Notes on a 67-residue minibinder against a four-helix bundle protein from Agathobaculum

The target is a four-helix bundle protein from Agathobaculum, and the chain used here may be only one domain of it.

Target sequence: MSQNSILLEKSLHFSVRIVKLHRLLHRHEDDLSAELLKHAAAIGSAVSCADCALSRRDLAESLNEALRETAQTEYWLRLLTLTDDVDVRTGASLLSDCTELRRLLTAAASAAN

Starting binder: MRRAFYFPRLPGMSLEERVIAMLFVEPVLGRLPPEDREGFAVAPELLPPEEVEAAEREAERIRRERR

Computed backbone of the complex, before any changes:
Amino acid sequence: MSQNSILLEKSLHFSVRIVKLHRLLHRHEDDLSAELLKHAAAIGSAVSCADCALSRRDLAESLNEALRETAQTEYWLRLLTLTDDVDVRTGASLLSDCTELRRLLTAAASAAN
Amino acid sequence: MRRAFYFPRLPGMSLEERVIAMLFVEPVLGRLPPEDREGFAVAPELLPPEEVEAAEREAERIRRERR
């Protein structure tokens, strides 16, 4: 188990923020918020798998998956903000968090590949 | 010298962000067999000594700020 991993903490914290957003949007029967949640939670899930990798290949695959999921999450955040399902301030804040994760995962995936 | 793990420079990425990524990847690779670590560590001679020292200082700062 990796101790003190900032990347694990940031990915989990981001997932928590998205879960809370989804709960609010779900009350309004927003089908698109389920797609956002799926991809956002997959970021942290893939980072957790990377933390437990048993080979360099497993590490790289998990980090590449997490990176792809950040791109998906960014898309859904932008869509939900443009449709006014997410207010612009919340959308910008979450997008900022996701972009930070994408930069961190780009560096991590680059090192592992 | 300790072989330090350093990423290539990435545009728009701060030293702190690169070190955070390094602090995640390095322990995972350290638990793998040595043959799985080939090509992972950038050779120290490929990076200026000043960058190596700066990255090590940043890593130490980050460790101190966490428990």

Both chains are numbered sequentially. The structures are computed, and every effect reported here comes from how a structure prediction model scores the interface; nothing has been measured, so real binding is unknown.

In the starting design, the binder lays a loop, a long helix and a second loop across the target, and the end of its second helix adds one more contact. In the first loop, F7, L10 and M13 rest near target A107, with F7 also reaching A111, L10 T106 and M13 R103. Along helix 1, E17 forms a salt bridge with target R103 and touches L104, though target E100, also negative, is close by. I20, A21, V25, V28 and L29 give the helix a greasy face, and F24 sits among target L7, L8, V47, A50 and D51. The R31 side chain hydrogen-bonds to the backbone of D51. In the loop that follows, L32 covers L54, S55 and R56. Near the far end, R66 forms a salt bridge with target E9 and its side chain hydrogen-bonds to the backbone of N4.

A change is made to the starting binder: F24W/R66E. The predicted outcome for binding is a steep decline, and the starting design remains the current lead. F24 sits mid-helix in a mostly greasy patch, while R66 pairs with target E9. Neither new side chain is placed with confidence, so the contacts can't say how W24 or E66 would sit. E66 does bring a negative charge where a positive one faced an acid, which probably doesn't help, but the two mutations can't be separated.

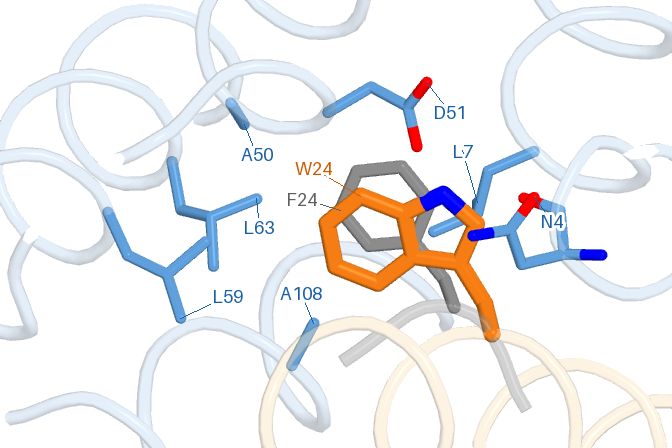
F24W in close-up, with the old side chain in gray, the new one in orange and target residues N4, L7, A50, D51, L59, L63 and A108 in blue. Dashes in these pictures mark polar contacts in a single prediction; only those that persist from model to model count as bonds in the text.

After F7W/L32I/I62F, the predicted affinity for the target is lower, and the current lead stands. W7 keeps A111 but loses A107. I32 still touches L54 and S55 but no longer R56. On helix 2, F62 gains I6 and K10, where I62 had only a marginal contact with I6. Meanwhile the unchanged R66 loses its hydrogen bond to the N4 backbone and its contacts with N4 and I6. The gain at F62 may be offset by the losses around it, though no single mutation can be blamed.

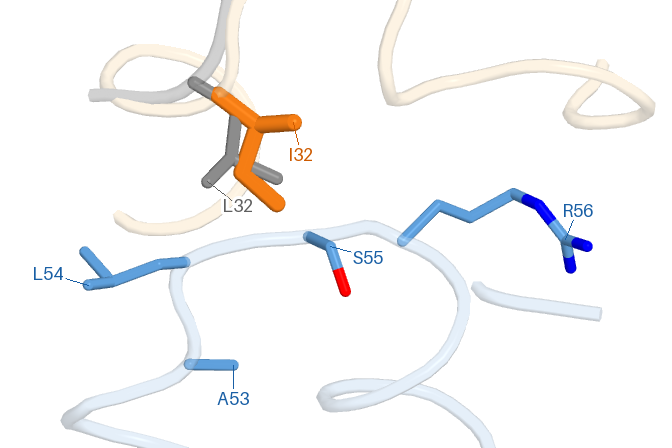
Close-up of L32I with target residues A53, L54, S55 and R56.

The F7I/P27K/L32F variant of the binder gains affinity in the prediction, and all three mutations carry forward into the current lead. I7 holds the same two alanines as F7 did, A107 and A111. P27 has no lasting contact with the target, whereas K27 forms a salt bridge with D51. F32 keeps L54, S55 and R56 and adds A53. R31 also gains a side-chain hydrogen bond to the A53 backbone. The new charge pair and the larger aromatic surface are plausible reasons, but the mutations arrive together and their shares are unknown.

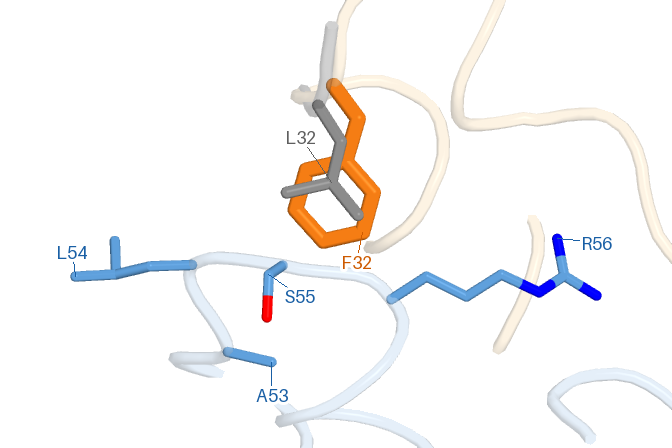
Close-up of L32F with target residues A53, L54, S55 and R56.

Next comes R66N; relative to the current lead, predicted binding deteriorates, and R66 stays. R66 lies near the end of helix 2, where it pairs with target E9, hydrogen-bonds through its side chain to the N4 backbone and touches I6. N66 keeps only I6. Asparagine is shorter and uncharged, so it can't replace the salt bridge, and that loss is the likely reason.

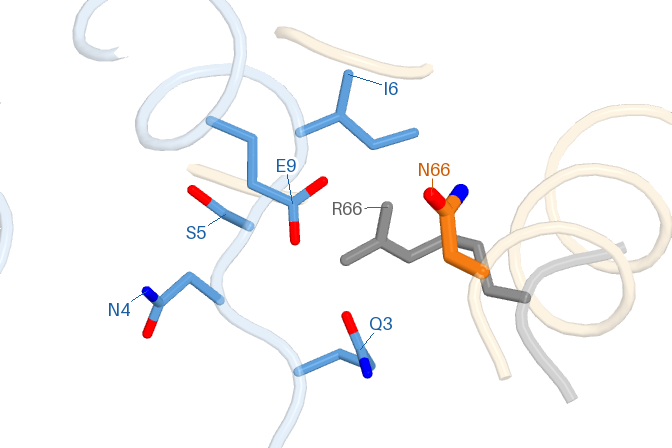
Close-up of R66N with target residues Q3, N4, S5, I6 and E9.

A change is made to the binder: V28Y. The predicted outcome for binding is a decline, and the current lead keeps V28. This helix 1 valine lies against target D51 and L59; Y28 holds L59 but not D51. Nearby, A21 loses both A107 and A108, and F24 trades V47 for L63. Tyrosine is much bulkier than valine, and the helix may have to shift to make room for it.

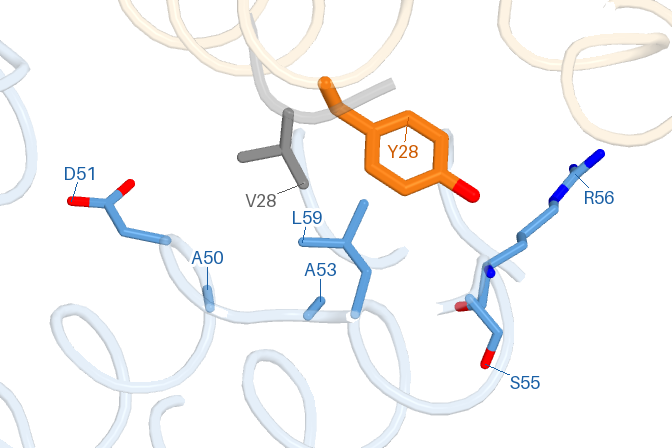
Close-up of V28Y with target residues A50, D51, A53, S55, R56 and L59.

After E17I/F24E/L29Q, the predicted affinity for the target is much lower, and none of the three is kept. I17 still touches R103 and L104 but has no charge to pair with R103. E24 finds hydrogen bonds to S5 and to the I6 backbone, yet gives up V47, A50 and D51. Q29 loses L29's contact with L59, and I7 comes away from both alanines. Polar groups in place of greasy ones probably suit this surface poorly, though the drop can't be divided among the mutations.

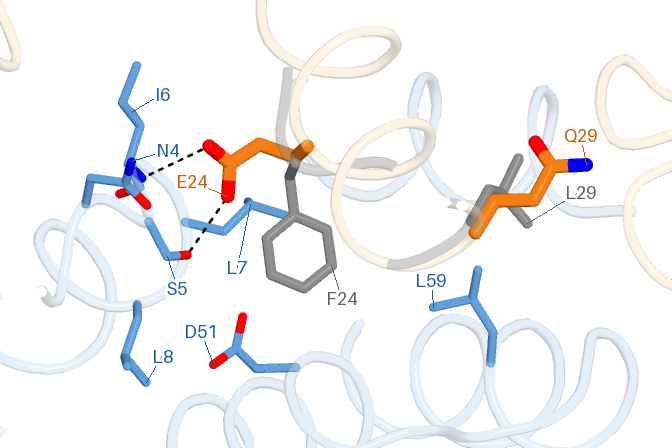
Close-up of F24E and L29Q with target residues N4, S5, I6, L7, L8, D51 and L59.

The I7Q/E17G/L29A variant of the binder loses affinity in the prediction, so the current lead is unchanged. All three positions lose hold of the target: Q7 no longer meets A107 or A111, G17 has no side chain to pair with R103 and only grazes L104, and A29 is too short to keep L59. Elsewhere, F32 swaps A53 for L59. Lost greasy contact and a lost charge pair both fit the result, but it doesn't show which matters more.

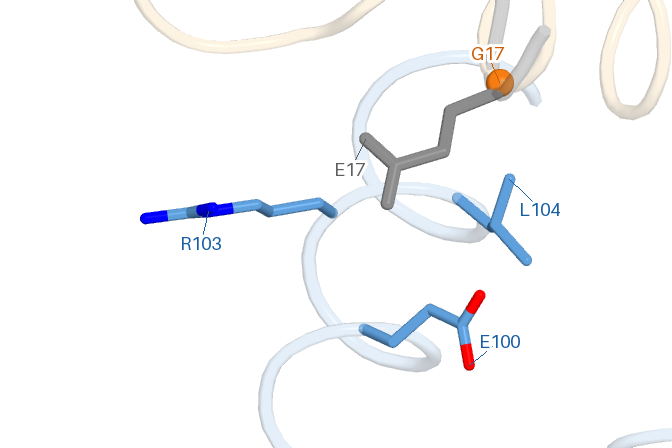
Close-up of E17G with target residues E100, R103 and L104.

Next comes E17D; relative to the current lead, predicted binding deteriorates, and E17 is retained. D17 has the same negative charge, and its own contacts read the same as before: the salt bridge with R103, the touch on L104 and the uneasy closeness to E100. The differences lie in the first loop, where I7 loses A111 and L10 exchanges A107 for T106. Aspartate is one carbon shorter, which may pull the loop out of place, but the contacts give only a partial explanation.

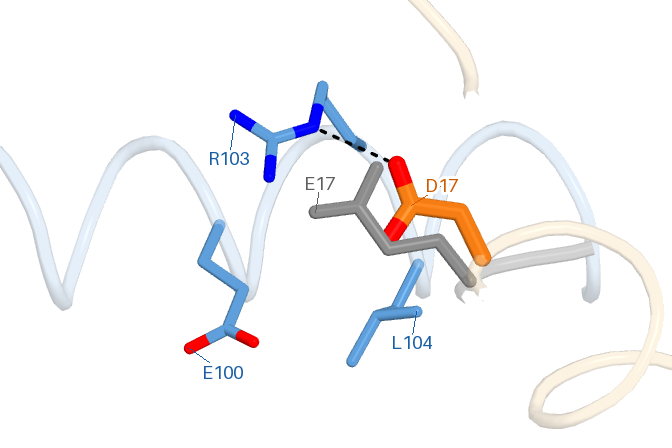
Close-up of E17D with target residues E100, R103 and L104.

A change is made to the binder: E17M. The predicted outcome for binding is a large decline, and the current lead still has E17. M17 lies against E100, R103 and L104, so it makes plenty of contact and no longer sets a negative charge beside E100. What it lacks is the salt bridge with R103. I7 also loses A111, and R31 loses its hydrogen bond to the A53 backbone. Greasy contact apparently doesn't make up for the missing charge.

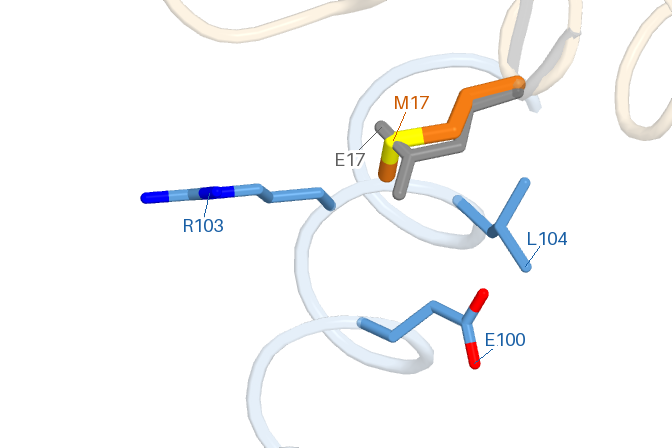
Close-up of E17M with target residues E100, R103 and L104.

After E16R, the predicted affinity for the target is higher, and R16 joins the current lead. The position is on helix 1, next to E17. E16 has no lasting contact with the target, and R16 has only a marginal one with I6. The mutation reverses the charge here, but the contacts don't explain the gain.

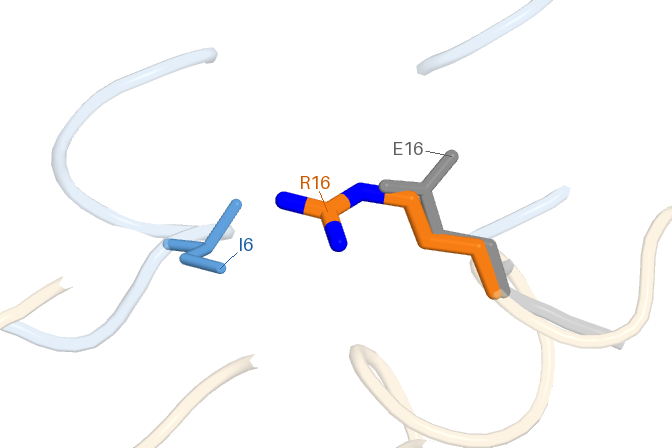
Close-up of E16R with target residue I6.

The V25L/A41G variant of the binder gains affinity in the prediction, and both mutations enter the current lead. On helix 1, V25 touches A108 and A111; the longer L25 keeps A108 and reaches L59. In the loop before helix 2, A41 makes no lasting contact, while G41 forms a backbone-to-backbone hydrogen bond with A111. F32 and F40 both gain L59, though F40 gives up A111. A fuller greasy cluster around L59 is a reasonable explanation, but the two mutations aren't tested apart.

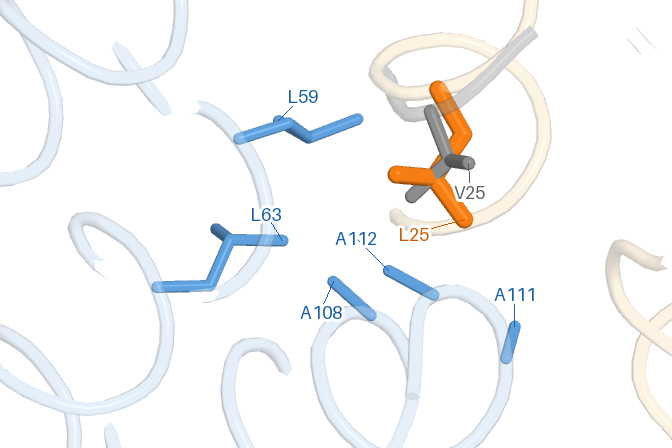
Close-up of V25L with target residues L59, L63, A108, A111 and A112.

Next comes L25F/F32E/F40K; relative to the current lead, predicted binding deteriorates badly, and all three mutations are dropped. F25 keeps L59 and swaps A108 for A111 and A112. E32 has only faint contact with L54 and R56, where F32 covers L54, S55, R56 and L59. K40 leaves R56, L59 and A112 for a slight touch on N113. Two charged side chains replace two aromatic ones in a largely greasy area, which probably costs more than F25 could return.

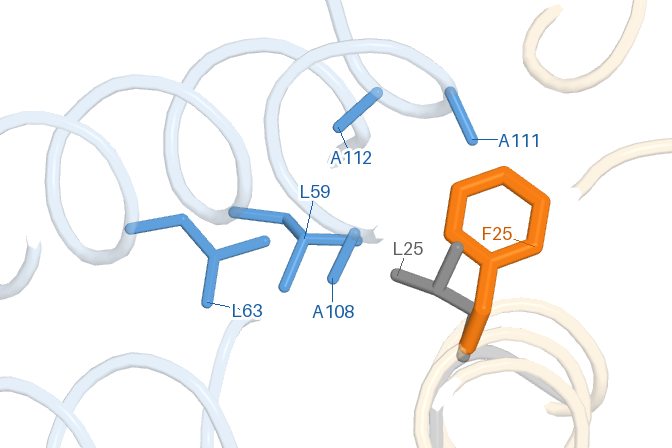
Close-up of L25F with target residues L59, L63, A108, A111 and A112.

A change is made to the binder: L25V/R66E. The predicted outcome for binding is a decline, and the current lead keeps L25 and R66. V25 loses L59 but touches A108, A111 and A112. E66 is not short of contacts: it meets N4, S5 and I6 and hydrogen-bonds to the backbones of N4 and I6. But a negative side chain can't form R66's salt bridge with the acidic E9, which may be the main cost. The reversal at position 25 could contribute as well.

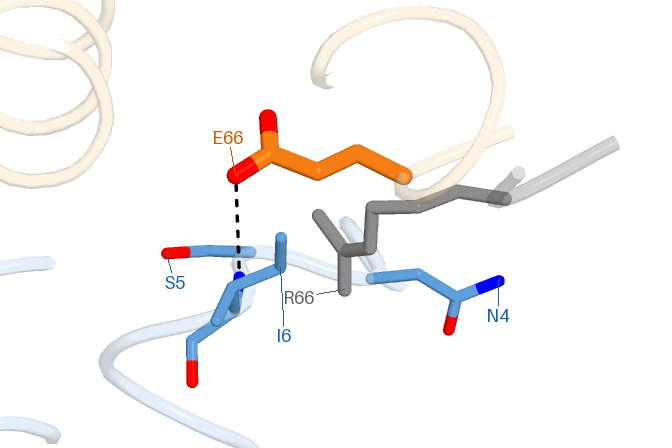
Close-up of R66E, with the old binder laid onto the new pose, and target residues N4, S5 and I6.

After A4R/F32L, the predicted affinity for the target is about the same, and the current lead stays as it is. Neither A4 nor R4 makes lasting contact with the target. L32 keeps L54 and S55 but loses R56 and L59. At the same time D36 gains contact with R56, including a side-chain hydrogen bond to its backbone, and F24 regains V47. These gains may balance the smaller greasy surface at position 32.

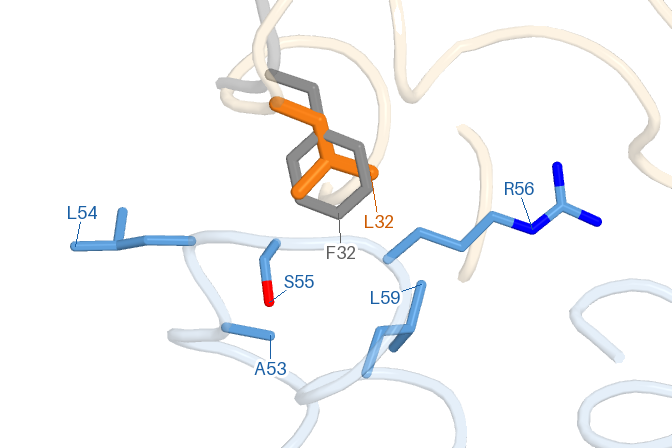
Close-up of F32L with target residues A53, L54, S55, R56 and L59.

The F24L/K27R/R31Y variant of the binder loses much of its affinity in the prediction, and the current lead is untouched. In that lead, F24 lies against S5, L7, A50 and D51, K27 pairs with D51, and the R31 side chain hydrogen-bonds to the D51 backbone. None of the three replacements is placed reliably, so the contacts offer no explanation. Arginine keeps lysine's positive charge, but leucine lacks the aromatic ring and tyrosine lacks the charge; which change matters is unknown.

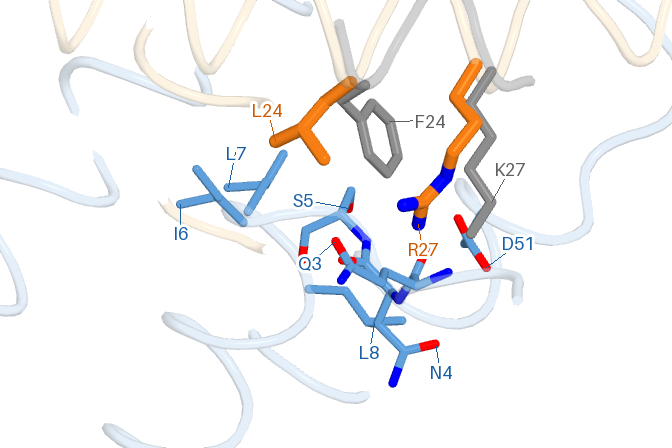
Close-up of F24L and K27R, with the variant laid onto the earlier design's pose, and target residues Q3, N4, S5, I6, L7, L8 and D51.

Next comes M13F/F40I/G41F; relative to the current lead, predicted binding deteriorates sharply, and M13, F40 and G41 remain. F13 gains T106 while keeping R103 and A107. I40 keeps R56 but trades L59 and A112 for A111. F41 loses the backbone hydrogen bond with A111 and finds no lasting contact of its own, and I7 loses both alanines. A large ring in place of glycine may crowd the loop, but the three mutations can't be told apart.

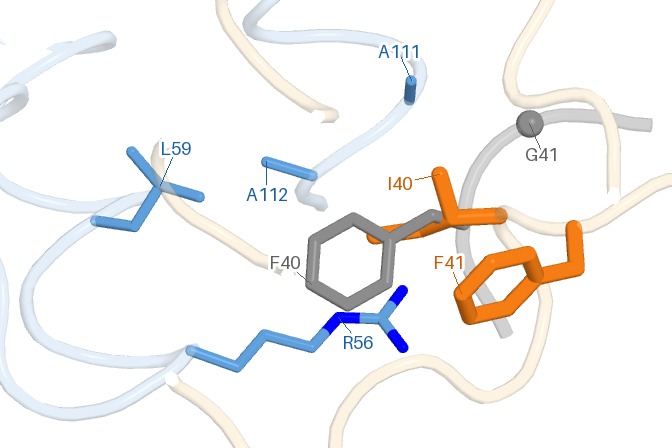
Close-up of F40I and G41F with target residues R56, L59, A111 and A112.

A change is made to the binder: F24Q. The predicted outcome for binding is a decline, and the current lead retains F24. Q24 hydrogen-bonds to S5, D51 and the L7 backbone and still touches L7, but it no longer covers A50. Around it, K27 loses its salt bridge with D51, L25 loses L59 and I7 loses A111. The new hydrogen bonds apparently don't repay the loss of the aromatic ring.

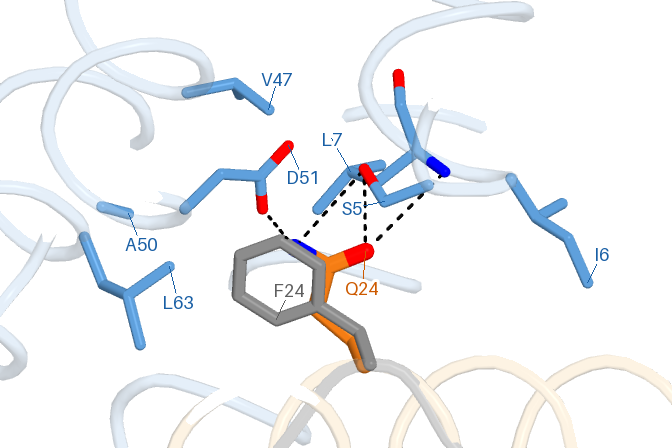
Close-up of F24Q with target residues S5, I6, L7, V47, A50, D51 and L63.

After F32Y/F40Q, the predicted affinity for the target is lower, and neither mutation is adopted. Y32 hydrogen-bonds to the backbones of A53 and S55 and touches A53 through R56, but loses L59. Q40 gives up R56, L59 and A112 for A111 and N113, with hydrogen bonds to the backbones of both. L25 also loses L59. Added polarity may be a poor exchange for greasy contact around L59, though the two mutations are not separated.

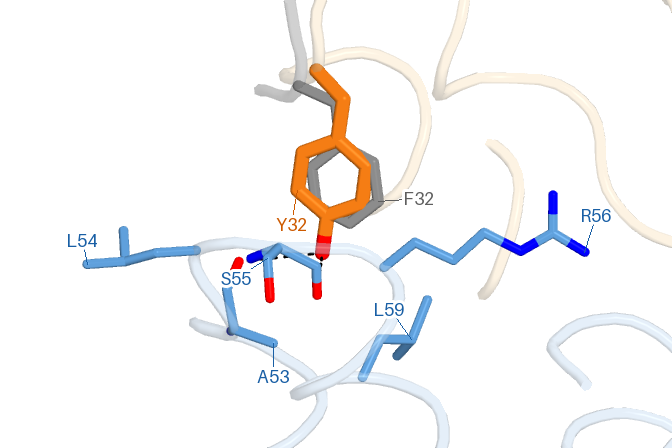
Close-up of F32Y with target residues A53, L54, S55, R56 and L59.

The best design overall is therefore the one carrying F7I/E16R/V25L/P27K/L32F/A41G, and its predicted binding is far better than that of the starting design.

Best design: MRRAFYIPRLPGMSLRERVIAMLFLEKVLGRFPPEDREGFGVAPELLPPEEVEAAEREAERIRRERR

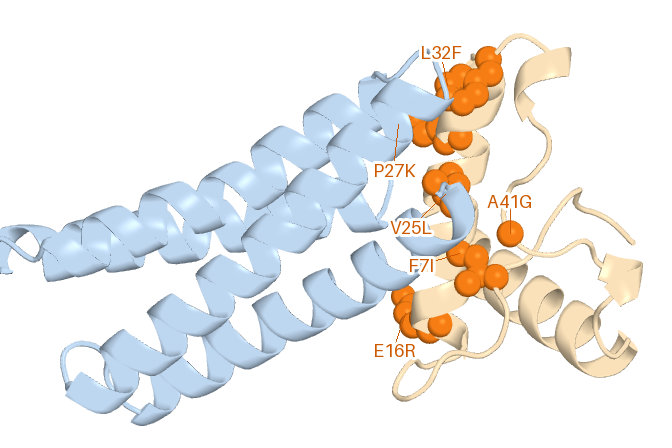
The whole complex, with the target in pale blue, the binder in pale orange and the side chains that differ from the starting design as orange spheres.

What this target wants from a binder, as far as the predictions favor anything, is a greasy helix face with a few well-placed charges. At position 24, phenylalanine is favored: glutamine alone is worse, and tryptophan, glutamate and leucine all appear in variants that lose heavily. At position 17, glutamate is favored opposite target R103. Aspartate and methionine each fail alone, so neither the charge nor the greasy contact is enough by itself. At position 66, arginine suits target E9; asparagine alone is worse, and glutamate appears only in losing combinations. V28 is better left small than made into tyrosine.

Other lessons are less certain because mutations came together. Leucine at 25 and phenylalanine at 40 appear to suit the area around target L59, A108 and A112. Position 32 seems to accept phenylalanine or leucine, while glutamate, isoleucine and tyrosine appear only in losing combinations. I7 fits against A107 and A111, L29 is better not cut back or made polar, K27 can pair with D51, and glycine at 41 allows a backbone hydrogen bond with A111. R16 helps on its own, for reasons the contacts don't show.

The main thing to avoid is trading greasy contact in the middle of the interface for polar or charged groups, even when they find new hydrogen bonds. It is also worth avoiding a negative charge near E9, the loss of the partner for R103, and extra bulk where the helix lies close to the target.